# Design review of a nanobody against a tail protein

Tail protein sequence: MRKLKEMLVSWDILRNANFSPIFFLQGDYGIGNIKIVLKNLKDFQGNIRAVFCSSNNPTEPYVVEKEIDSTITTNIDIAIPNEILQGFGKVFCRLVLRSSDRGKIVGSIQEVYFHVVEKKDWEFLEPLLPSDEKEYVKDVVDELYEILKNSKNELKEYADQLKDDMQKDIITLEEAQAIIDKYKNQNKE

Starting nanobody, numbered sequentially along the chain: QVQLQESGGGLVQAGGSLRLSCAASGRTYPPELMGWYRQAPGKEREFVATILWFGFAKYADSVKGRFTISRDNAKNTVYLQMNSLKPEDTAVYYCAALEEWGKVDPKDPSIYDYWGQGTQVTVSS

Predicted structure:
Amino acid sequence: MRKLKEMLVSWDILRNANFSPIFFLQGDYGIGNIKIVLKNLKDFQGNIRAVFCSSNNPTEPYVVEKEIDSTITTNIDIAIPNEILQGFGKVFCRLVLRSSDRGKIVGSIQEVYFHVVEKKDWEFLEPLLPSDEKEYVKDVVDELYEILKNSKNELKEYADQLKDDMQKDIITLEEAQAIIDKYKNQNKE
Amino acid sequence: QVQLQESGGGLVQAGGSLRLSCAASGRTYPPELMGWYRQAPGKEREFVATILWFGFAKYADSVKGRFTISRDNAKNTVYLQMNSLKPEDTAVYYCAALEEWGKVDPKDPSIYDYWGQGTQVTVSS
């Protein structure tokens, strides 16, 4: 069962949102979340409208709305529509914070994005895994991606652990990096 | 109380260029979808181009390659650059905006929340 994946959005309503785009894998279901931390919001009652549009199907928006009351919480979770995760590519997300005060336009807009990796671009790793781990290819891809963000030393440690577990079919640091680099180059658009 | 104001229309010779602008004013944040329609005398209003908030644009077949829609969200303004103009492009050009985009056909003029008053474009031969 796959773990919840969250993109953190730190939204100071007086400035642009601060976020680091993350990668989701095509075909994931029920695990995608945007966690919004609102700052400098004073006594606000209204909602957030999140509009998701995939670059590969841009005329099919998916909308999530959530009521908010800043006197109760300023940490908002927006579930990513599963239909977005069944597509692939860059996903544009427009976050609109709207007043509940009868059509008064007190709005703040932030535009964020994330990526959904096409299935063909990560499932090629399956033949490189031991037969007893091929069913976990998505988890391997997620871990390799997280290791790449941290450092090359961590990627080497993971590769060495895979060697120990497989007893054959050695994945070197260079091979793991080449696989990651191919993947990154396909998503750099 | 959102108001759309078109500008940039006029008379131009065939093969020439014009740039239309549409500024949105009022107490709204930038619309999710904006677009241009045109209406020639005796004809129904026809779709020209639309643009979504992240820049994705769609064009009528009759204007592809000649017209370019763009938007500046900071100025809440949409533009239509019209090149290689033909007499058939003569029409009143209307700006339209849909505040909250959904699963609707952008070519359907009934979906839009706001319309401008129009600006005349006349292309002489």
């Amino acid at each position: 069962m796959r773990k919840l994946k969250e993109m953190l959005v730190s939204w100071d309503i007086l400035r642009n949102a601060n976020f680091s785009p993350i990668f989701f894998l095509q075909g994931d279901y029920g695990i995608g979340n945007i966690k919004i931390v609102l700052k400098n919001l004073k006594d606000f009652q209204g909602n957030i409208r999140a509009v998701f549009c995939s670059s590969n199907n841009p005329t099919e928006p998916y909308v999530v709305e959530k009521e908010i009351d800043s006197t109760i919480t300023t940490n908002i979770d927006i579930a990513i529509p599963n239909e977005i995760l069944q597509g692939f590519g860059k996903v544009f997300c427009r976050l609109v914070l709207r007043s509940s005060d009868r059509g008064k336009i007190v709005g703040s807009i932030q535009e964020v994005y994330f990526h959904v990796v096409e299935k063909k671009d990560w499932e090629f790793l399956e033949p490189l895994l031991p037969s007893d781990e091929k069913e976990y290819v998505k988890d391997v891809v997620d871990e390799l991606y997280e290791i790449l963000k941290n450092s090359k030393n961590e990627l080497k440690e993971y590769a060495d652990q895979l060697k120990d577990d497989m007893q054959k079919d050695i994945i070197t640091l260079e091979e793991a990096q080449a696989i990651i680099d191919k993947y990154k180059n396909q998503n750099k658009e | 109380q959102v108001q759309l104001q078109e500008s940039g229309g006029g008379l131009v010779q065939a093969g020439g260029s014009l740039r239309l602008s549409c500024a949105a004013s009022g107490r709204t944040y930038p619309p999710e979808l904006m677009g241009w329609y045109r209406q020639a005398p005796g004809k129904e209003r026809e779709f020209v181009a639309t643009i979504l908030w992240f820049g994705f644009a769609k064009y009528a077949d009759s204007v592809k390659g000649r017209f370019t829609i763009s938007r500046d969200n900071a100025k809440n303004t949409v533009y239509l650059q019209m090149n290689s103009l033909k007499p058939e492009d003569t029409a009143v050009y209307y700006c339209a905006a849909l505040e909250e985009w959904g699963k609707v056909d952008p070519k359907d003029p009934s979906i839009y929340d706001y319309w401008g008053q129009g600006t005349q474009v006349t292309v002489s031969s």

All structures and effects described here came from computational prediction, and none was confirmed by experiment.

## W53Q

The starting design served as the reference. Its CDR2 residue Trp53, changed here to glutamine, lay against target Phe92, Cys93, Arg94 and Glu111. The mutant underperformed severely in silico and was dropped. It could not be placed reliably on the target, suggesting that a small polar amide was a poor substitute for the broad indole ring on this strand.

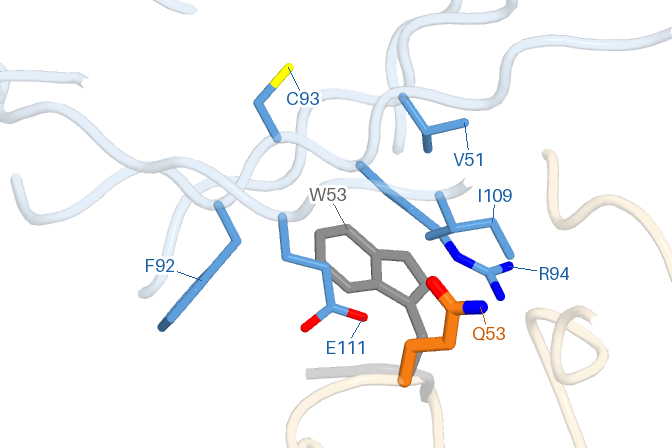
W53Q overlaid on the reference pose, with the old side chain in gray, the new one in orange and target residues, including Phe92, Arg94 and Glu111, in blue. Throughout, dashed lines are the polar contacts of just the one model drawn; some don't hold up in repeat predictions, and the text doesn't count them.

## F56H, W101Y and S110N

In the reference, Phe56 of CDR2 rested on target Pro58 and Thr59. In CDR3, Trp101 touched target Thr59 and Pro61 and made a backbone hydrogen bond to Arg49, while the nanobody's Ser110 had no lasting contact.

Together the changes gave a predicted gain, and this mutant became the reference. His56 kept target Pro58, Tyr101 kept the backbone bond and packed against target Cys53 and Pro61, and Asn110 found no steady partner. Smaller, more polar rings may have suited this target loop, but no single change could be credited.

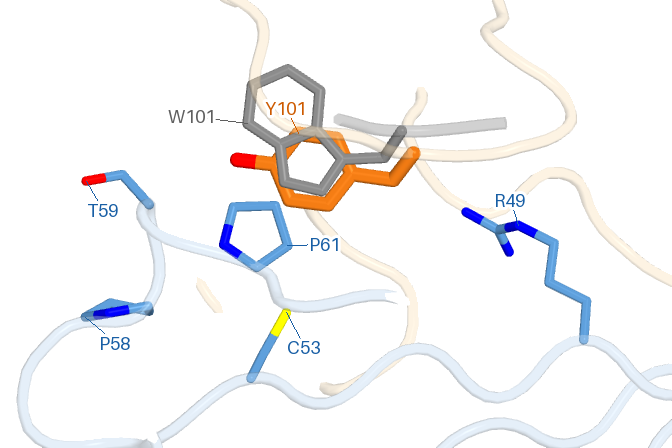
W101Y beside target Arg49, Cys53, Thr59 and Pro61.

## Y29F, Y101W and K103R

Tyr29 of CDR1 now leaned on target Ile105, Tyr101 on target Cys53 and Pro61, and Lys103 of CDR3 formed a salt bridge with target Glu60. The predicted effect of changing all three was strongly negative, so the reference stood.

Phe29 spread along target Ile105 to Ser108, Trp101 returned to target Thr59 and Pro61, and Arg103 gave up the salt bridge to lie against target Pro61 and Tyr62. The wider contact did not help, and the cause was unclear.

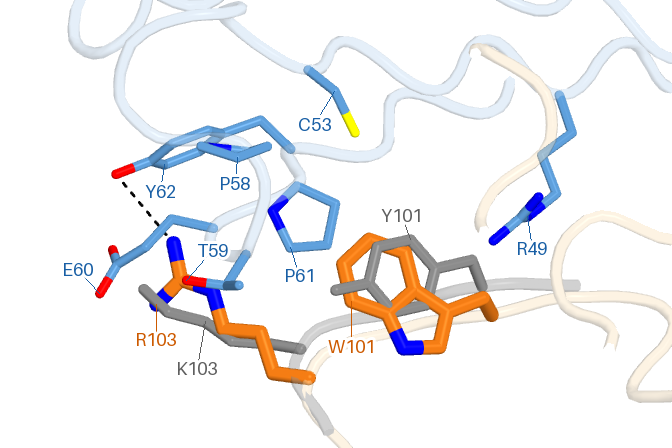
Y101W and K103R with target Arg49, Cys53 and the stretch from Pro58 to Tyr62.

## Y29L, E32L and Y101Q

Besides replacing the tyrosines on target Ile105 and on target Cys53 and Pro61, this mutant replaced Glu32 of CDR1, which formed salt bridges with target Arg49 and Arg94. It showed a large predicted loss and was set aside.

No dependable binding pose emerged. Leucine cannot balance the charge of the arginines, a plausible cause, although the removal of the aromatic rings could also have contributed.

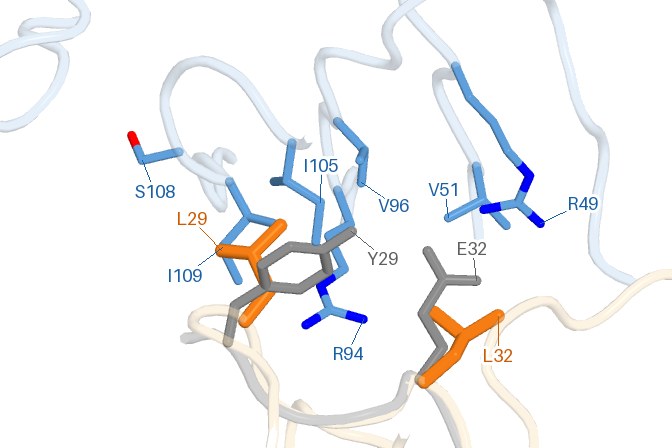
Y29L and E32L superimposed on the reference pose near target Arg49, Arg94 and Ile105.

## P31D

Pro31 of CDR1, which only grazed target Arg94, became aspartate. This mutant fell far below the reference in silico and was not kept.

Asp31 also just brushed that arginine, forming no salt bridge, and the nanobody's Trp53 lost its contact with target Phe92. Proline restricts the backbone, so its value may have lain in shaping CDR1 and supporting the neighboring loop.

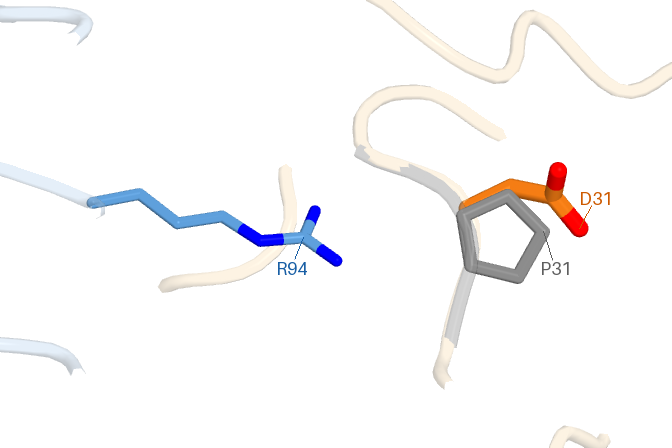
P31D next to target Arg94.

## F54L, E100F and Y101Q

Phe54 of CDR2 sat among target Cys53, Pro58 and Phe92. In CDR3, Glu100 paired with target Arg49 and Arg98, and Tyr101 covered target Cys53 and Pro61. Replacing them brought a large predicted loss, leaving the reference unchanged.

The nanobody shifted on the target. Leu54 reached only target Phe92, Phe100 took up the backbone bond to target Arg49 and the packing on Pro61, and Gln101 made little contact. Lost salt bridges and reduced aromatic packing probably shared the responsibility.

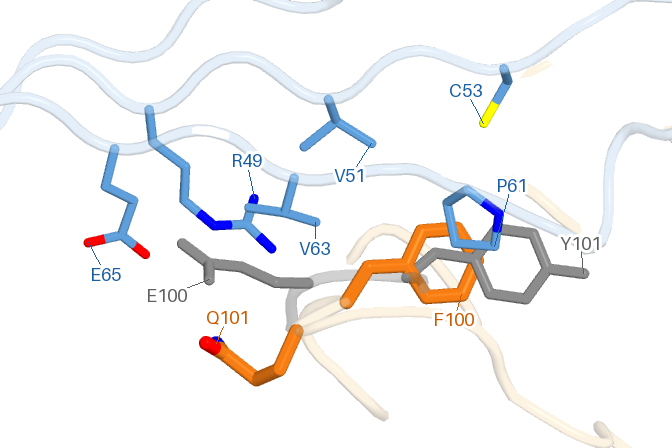
E100F and Y101Q near target Arg49, Pro61 and Val63, with the reference nanobody overlaid on the mutant's pose.

## P30E, H56D and E100Q

Pro30 of CDR1 made a backbone hydrogen bond to target Arg94, His56 touched target Pro58, and Glu100 bridged target Arg49 and Arg98. The mutant underperformed by a wide margin in silico and was discarded.

Its placement was too uncertain for contacts to be read. Neutralizing Glu100 would remove its salt bridges, but the new acids at positions 30 and 56 may have carried their own costs.

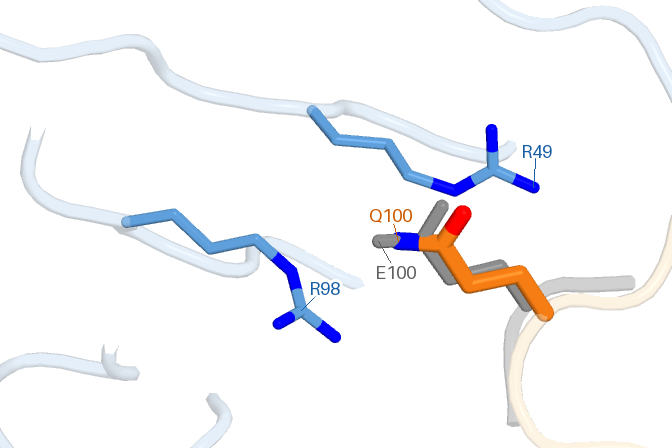
E100Q with target Arg49 and Arg98.

## P30W, K58Q and Y101F

These changes involved Pro30, with its backbone bond to target Arg94, Lys58 of CDR2, which had no steady partner, and Tyr101, on target Cys53 and Pro61. The predicted effect was about neutral, and the reference was retained.

Trp30 and Phe101 preserved the backbone bonds at their positions. Gln58 and Phe101 both reached target Thr59, while Lys103 lost its salt bridge to target Glu60. Positions 30 and 101 seemed to tolerate these rings, though gains and losses may have canceled.

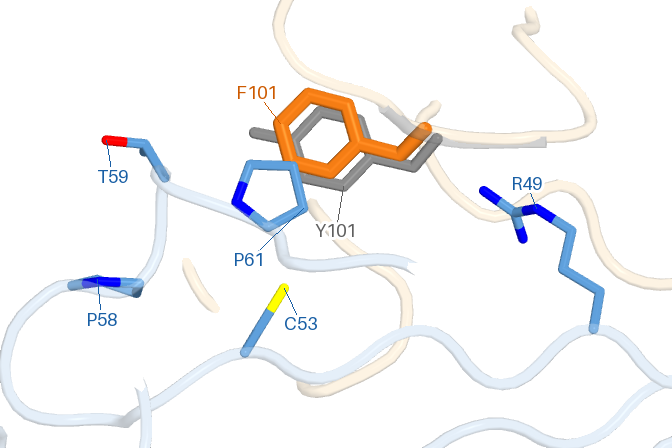
Y101F among target Arg49, Cys53, Thr59 and Pro61.

## K58L

The nanobody's Lys58, still without a stable target contact, was changed alone to leucine. This mutant outperformed the reference in silico and replaced it, carrying F56H, W101Y and S110N along.

Leu58 packed against target Thr59. Tyr101 also settled onto that threonine and hydrogen bonded to its backbone, leaving target Cys53, while Tyr29 left target Ile105. A compact nonpolar side chain probably fitted the target loop better than a flexible charged one. Contact alone may not have been enough, since Gln58 had reached the same threonine in a neutral mutant.

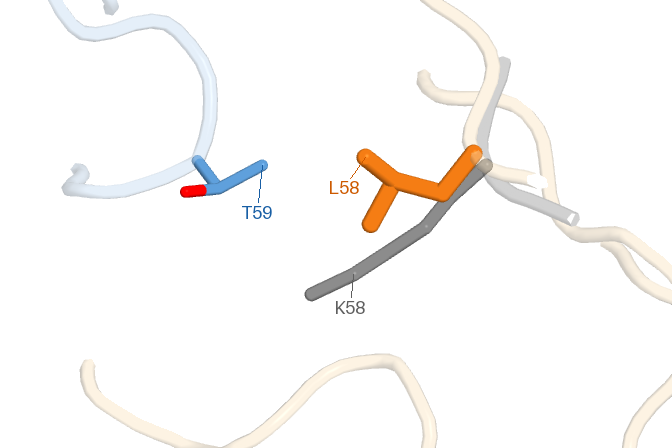
K58L beside target Thr59.

## L52V

Leu52 of CDR2, in only glancing contact with target Pro58 and Thr59, was shortened to valine. A large predicted loss followed, and leucine stayed.

Val52 made no persistent contact. Trp53 lost target Val51, and Tyr101 lost both its packing and its hydrogen bond with target Thr59. Leu52 therefore appeared to act as a support that positioned the aromatic residues.

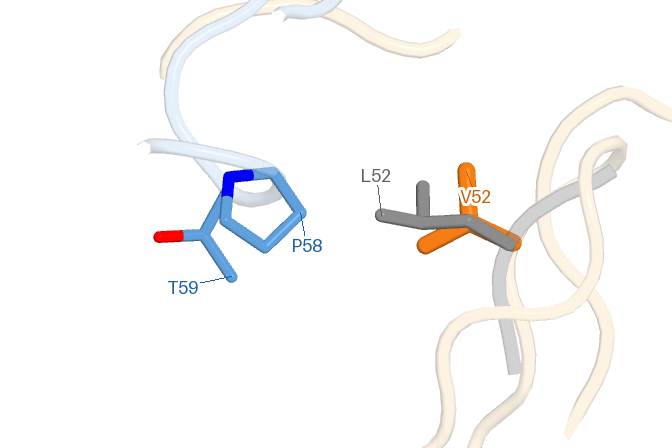
L52V near target Pro58 and Thr59.

## W53Y

Tyrosine replaced Trp53, which in this reference spanned target Val51, Phe92, Cys93, Arg94 and Glu111. The predicted effect was sharply negative, and the change was rejected.

As with glutamine, no trustworthy pose was found. Aromatic character alone seemed insufficient, and the site probably favored the size and shape of the indole.

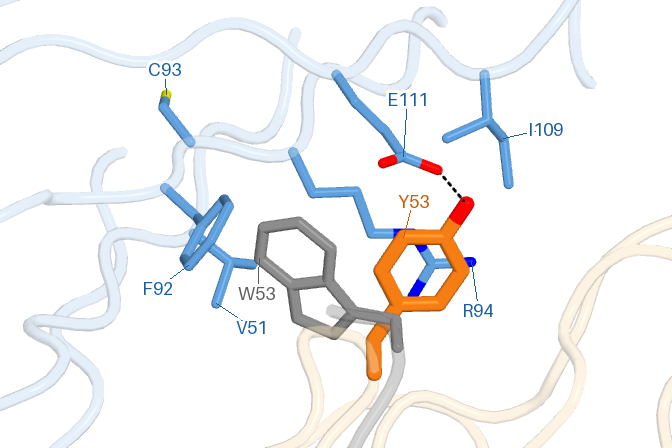
W53Y with target Val51, Phe92, Arg94 and Glu111.

## H56M

The nanobody's His56, resting on target Pro58, became methionine. The mutant underperformed in silico, so histidine was kept.

Met56 touched target Ser55 as well as Pro58, but its neighbors rearranged. Phe54 left target Pro58, Leu58 left target Thr59, and the Tyr101 hydrogen bond moved from the backbone of that threonine to that of the proline. The flexible chain may have gained its contact at the expense of the surrounding fit.

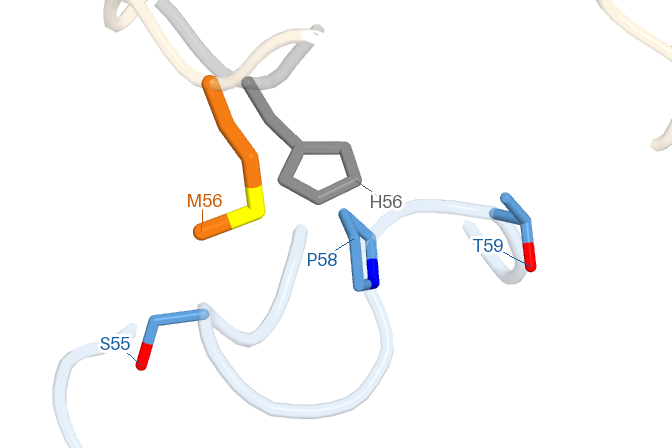
H56M alongside target Ser55, Pro58 and Thr59.

## W53F, E100R and Y101W

Trp53 covered the patch around target Phe92, Glu100 paired with target Arg49 and Arg98 close to Glu65, and Tyr101 held target Thr59 and Pro61. Changing them together produced a large predicted loss, and none of the changes was adopted.

Phe53 gained target Cys53 but lost Cys93 and Glu111. Arg100 paired with target Glu65 while facing the positive arginines, and Trp101 lacked the hydrogen bond to target Thr59. Any of these could have hurt.

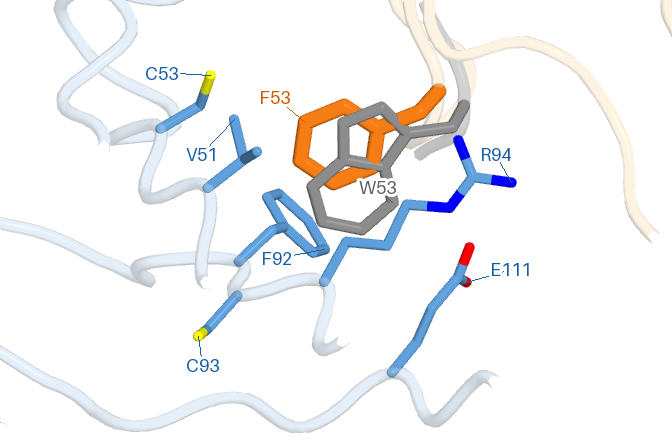
W53F among target Val51, Cys53, Phe92, Arg94 and Glu111.

## E100R

Here the charge reversal was made alone, at the nanobody glutamate that bridged target Arg49 and Arg98. In silico the mutant greatly underperformed the reference, which remained in place.

Arg100 again formed a salt bridge with target Glu65 but sat near both target arginines, and Tyr101 lost its packing on target Thr59. The arginines apparently dominated the local electrostatics, so that an acid suited this position despite the nearby target glutamate.

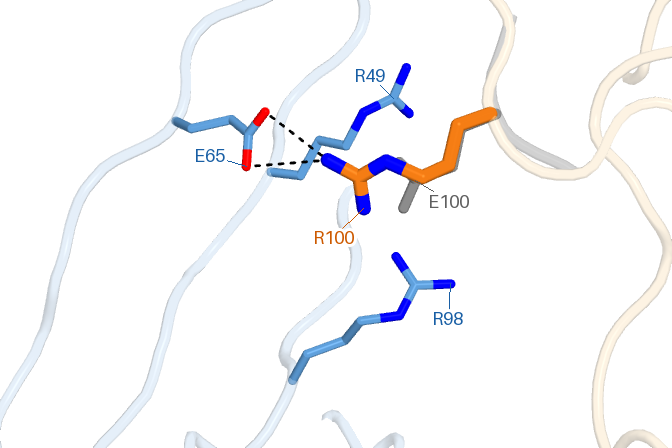
E100R with target Arg49, Glu65 and Arg98.

## Y101R

Arginine replaced Tyr101, which packed against target Thr59 and Pro61 and hydrogen bonded with target Arg49 and Thr59. The result was a predicted loss, and tyrosine was retained.

Arg101 reproduced those contacts, so they did not explain the outcome. Elsewhere, Glu32 lost its salt bridge to target Arg94, and added positive charge may have been unwelcome on this arginine-rich surface.

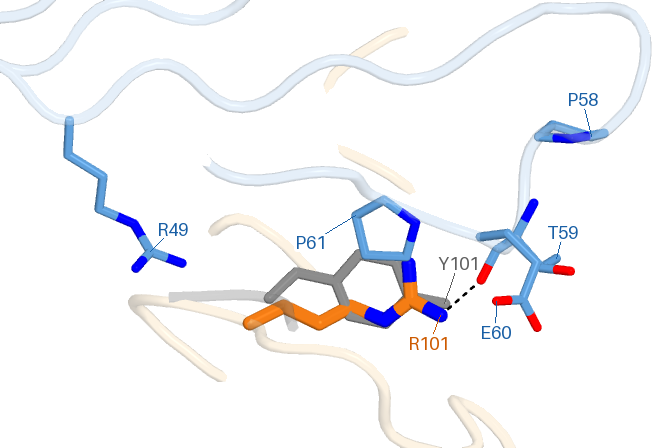
Y101R beside target Arg49 and the loop from Pro58 to Pro61.

## P31Y, F54Y and K103D

In the reference, Pro31 skimmed target Arg94, Phe54 nestled among target Cys53, Pro58 and Phe92, and Lys103 lay on target Tyr62. The combined predicted effect was strongly negative, and the reference held.

The prediction gave no reliable arrangement of the complex. A hydroxyl in the nonpolar site of Phe54 could have been costly, as could the removal of Pro31, in line with P31D, but neither effect was separable from that of K103D.

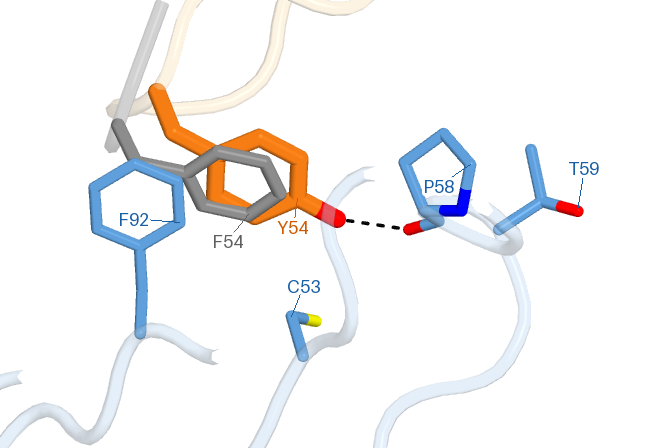
F54Y among target Cys53, Pro58, Thr59 and Phe92.

## The design with F56H, K58L, W101Y and S110N

The best design carried these four changes. It far outperformed the starting nanobody in silico, although its interface was predicted with only moderate confidence.

Final sequence: QVQLQESGGGLVQAGGSLRLSCAASGRTYPPELMGWYRQAPGKEREFVATILWFGHALYADSVKGRFTISRDNAKNTVYLQMNSLKPEDTAVYYCAALEEYGKVDPKDPNIYDYWGQGTQVTVSS

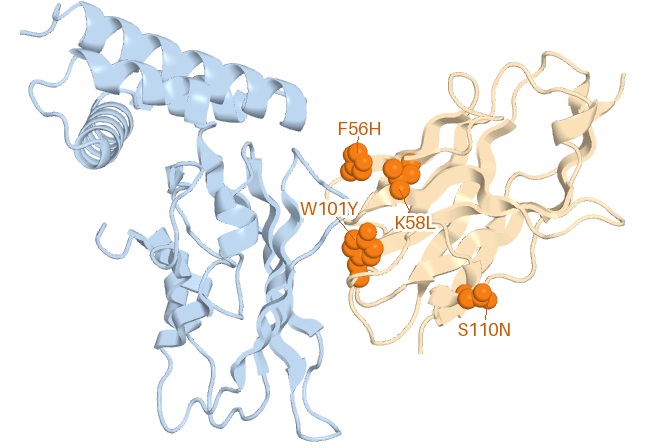
The whole final complex, with the target in pale blue, the nanobody in pale orange and the side chains that differ from the start as orange spheres.

The predictions favored a binder that combined aromatic packing with acidic side chains. Trp53 covered the target strands around Val51 and Phe92, and every mutant replacing it fared far worse. Phe54 filled the adjacent nonpolar site. Glu100 met target Arg49 and Arg98, and Glu32 met target Arg49 and Arg94. The evidence was firmest for Trp53 and Glu100, because Phe54 and Glu32 were changed only in combination.

Along the target loop from Pro58 to Pro61, the predictions favored leucine at binder position 58, histidine over methionine at 56, and an uncharged ring at 101, where tyrosine was kept and phenylalanine seemed tolerable. They also favored keeping the nanobody's Pro31 and Leu52, which hardly reached the target but appeared to support residues that did. The changes to avoid, on this computed evidence, were a smaller side chain at binder position 53, positive charge at 100 or 101, and replacement of those supporting residues.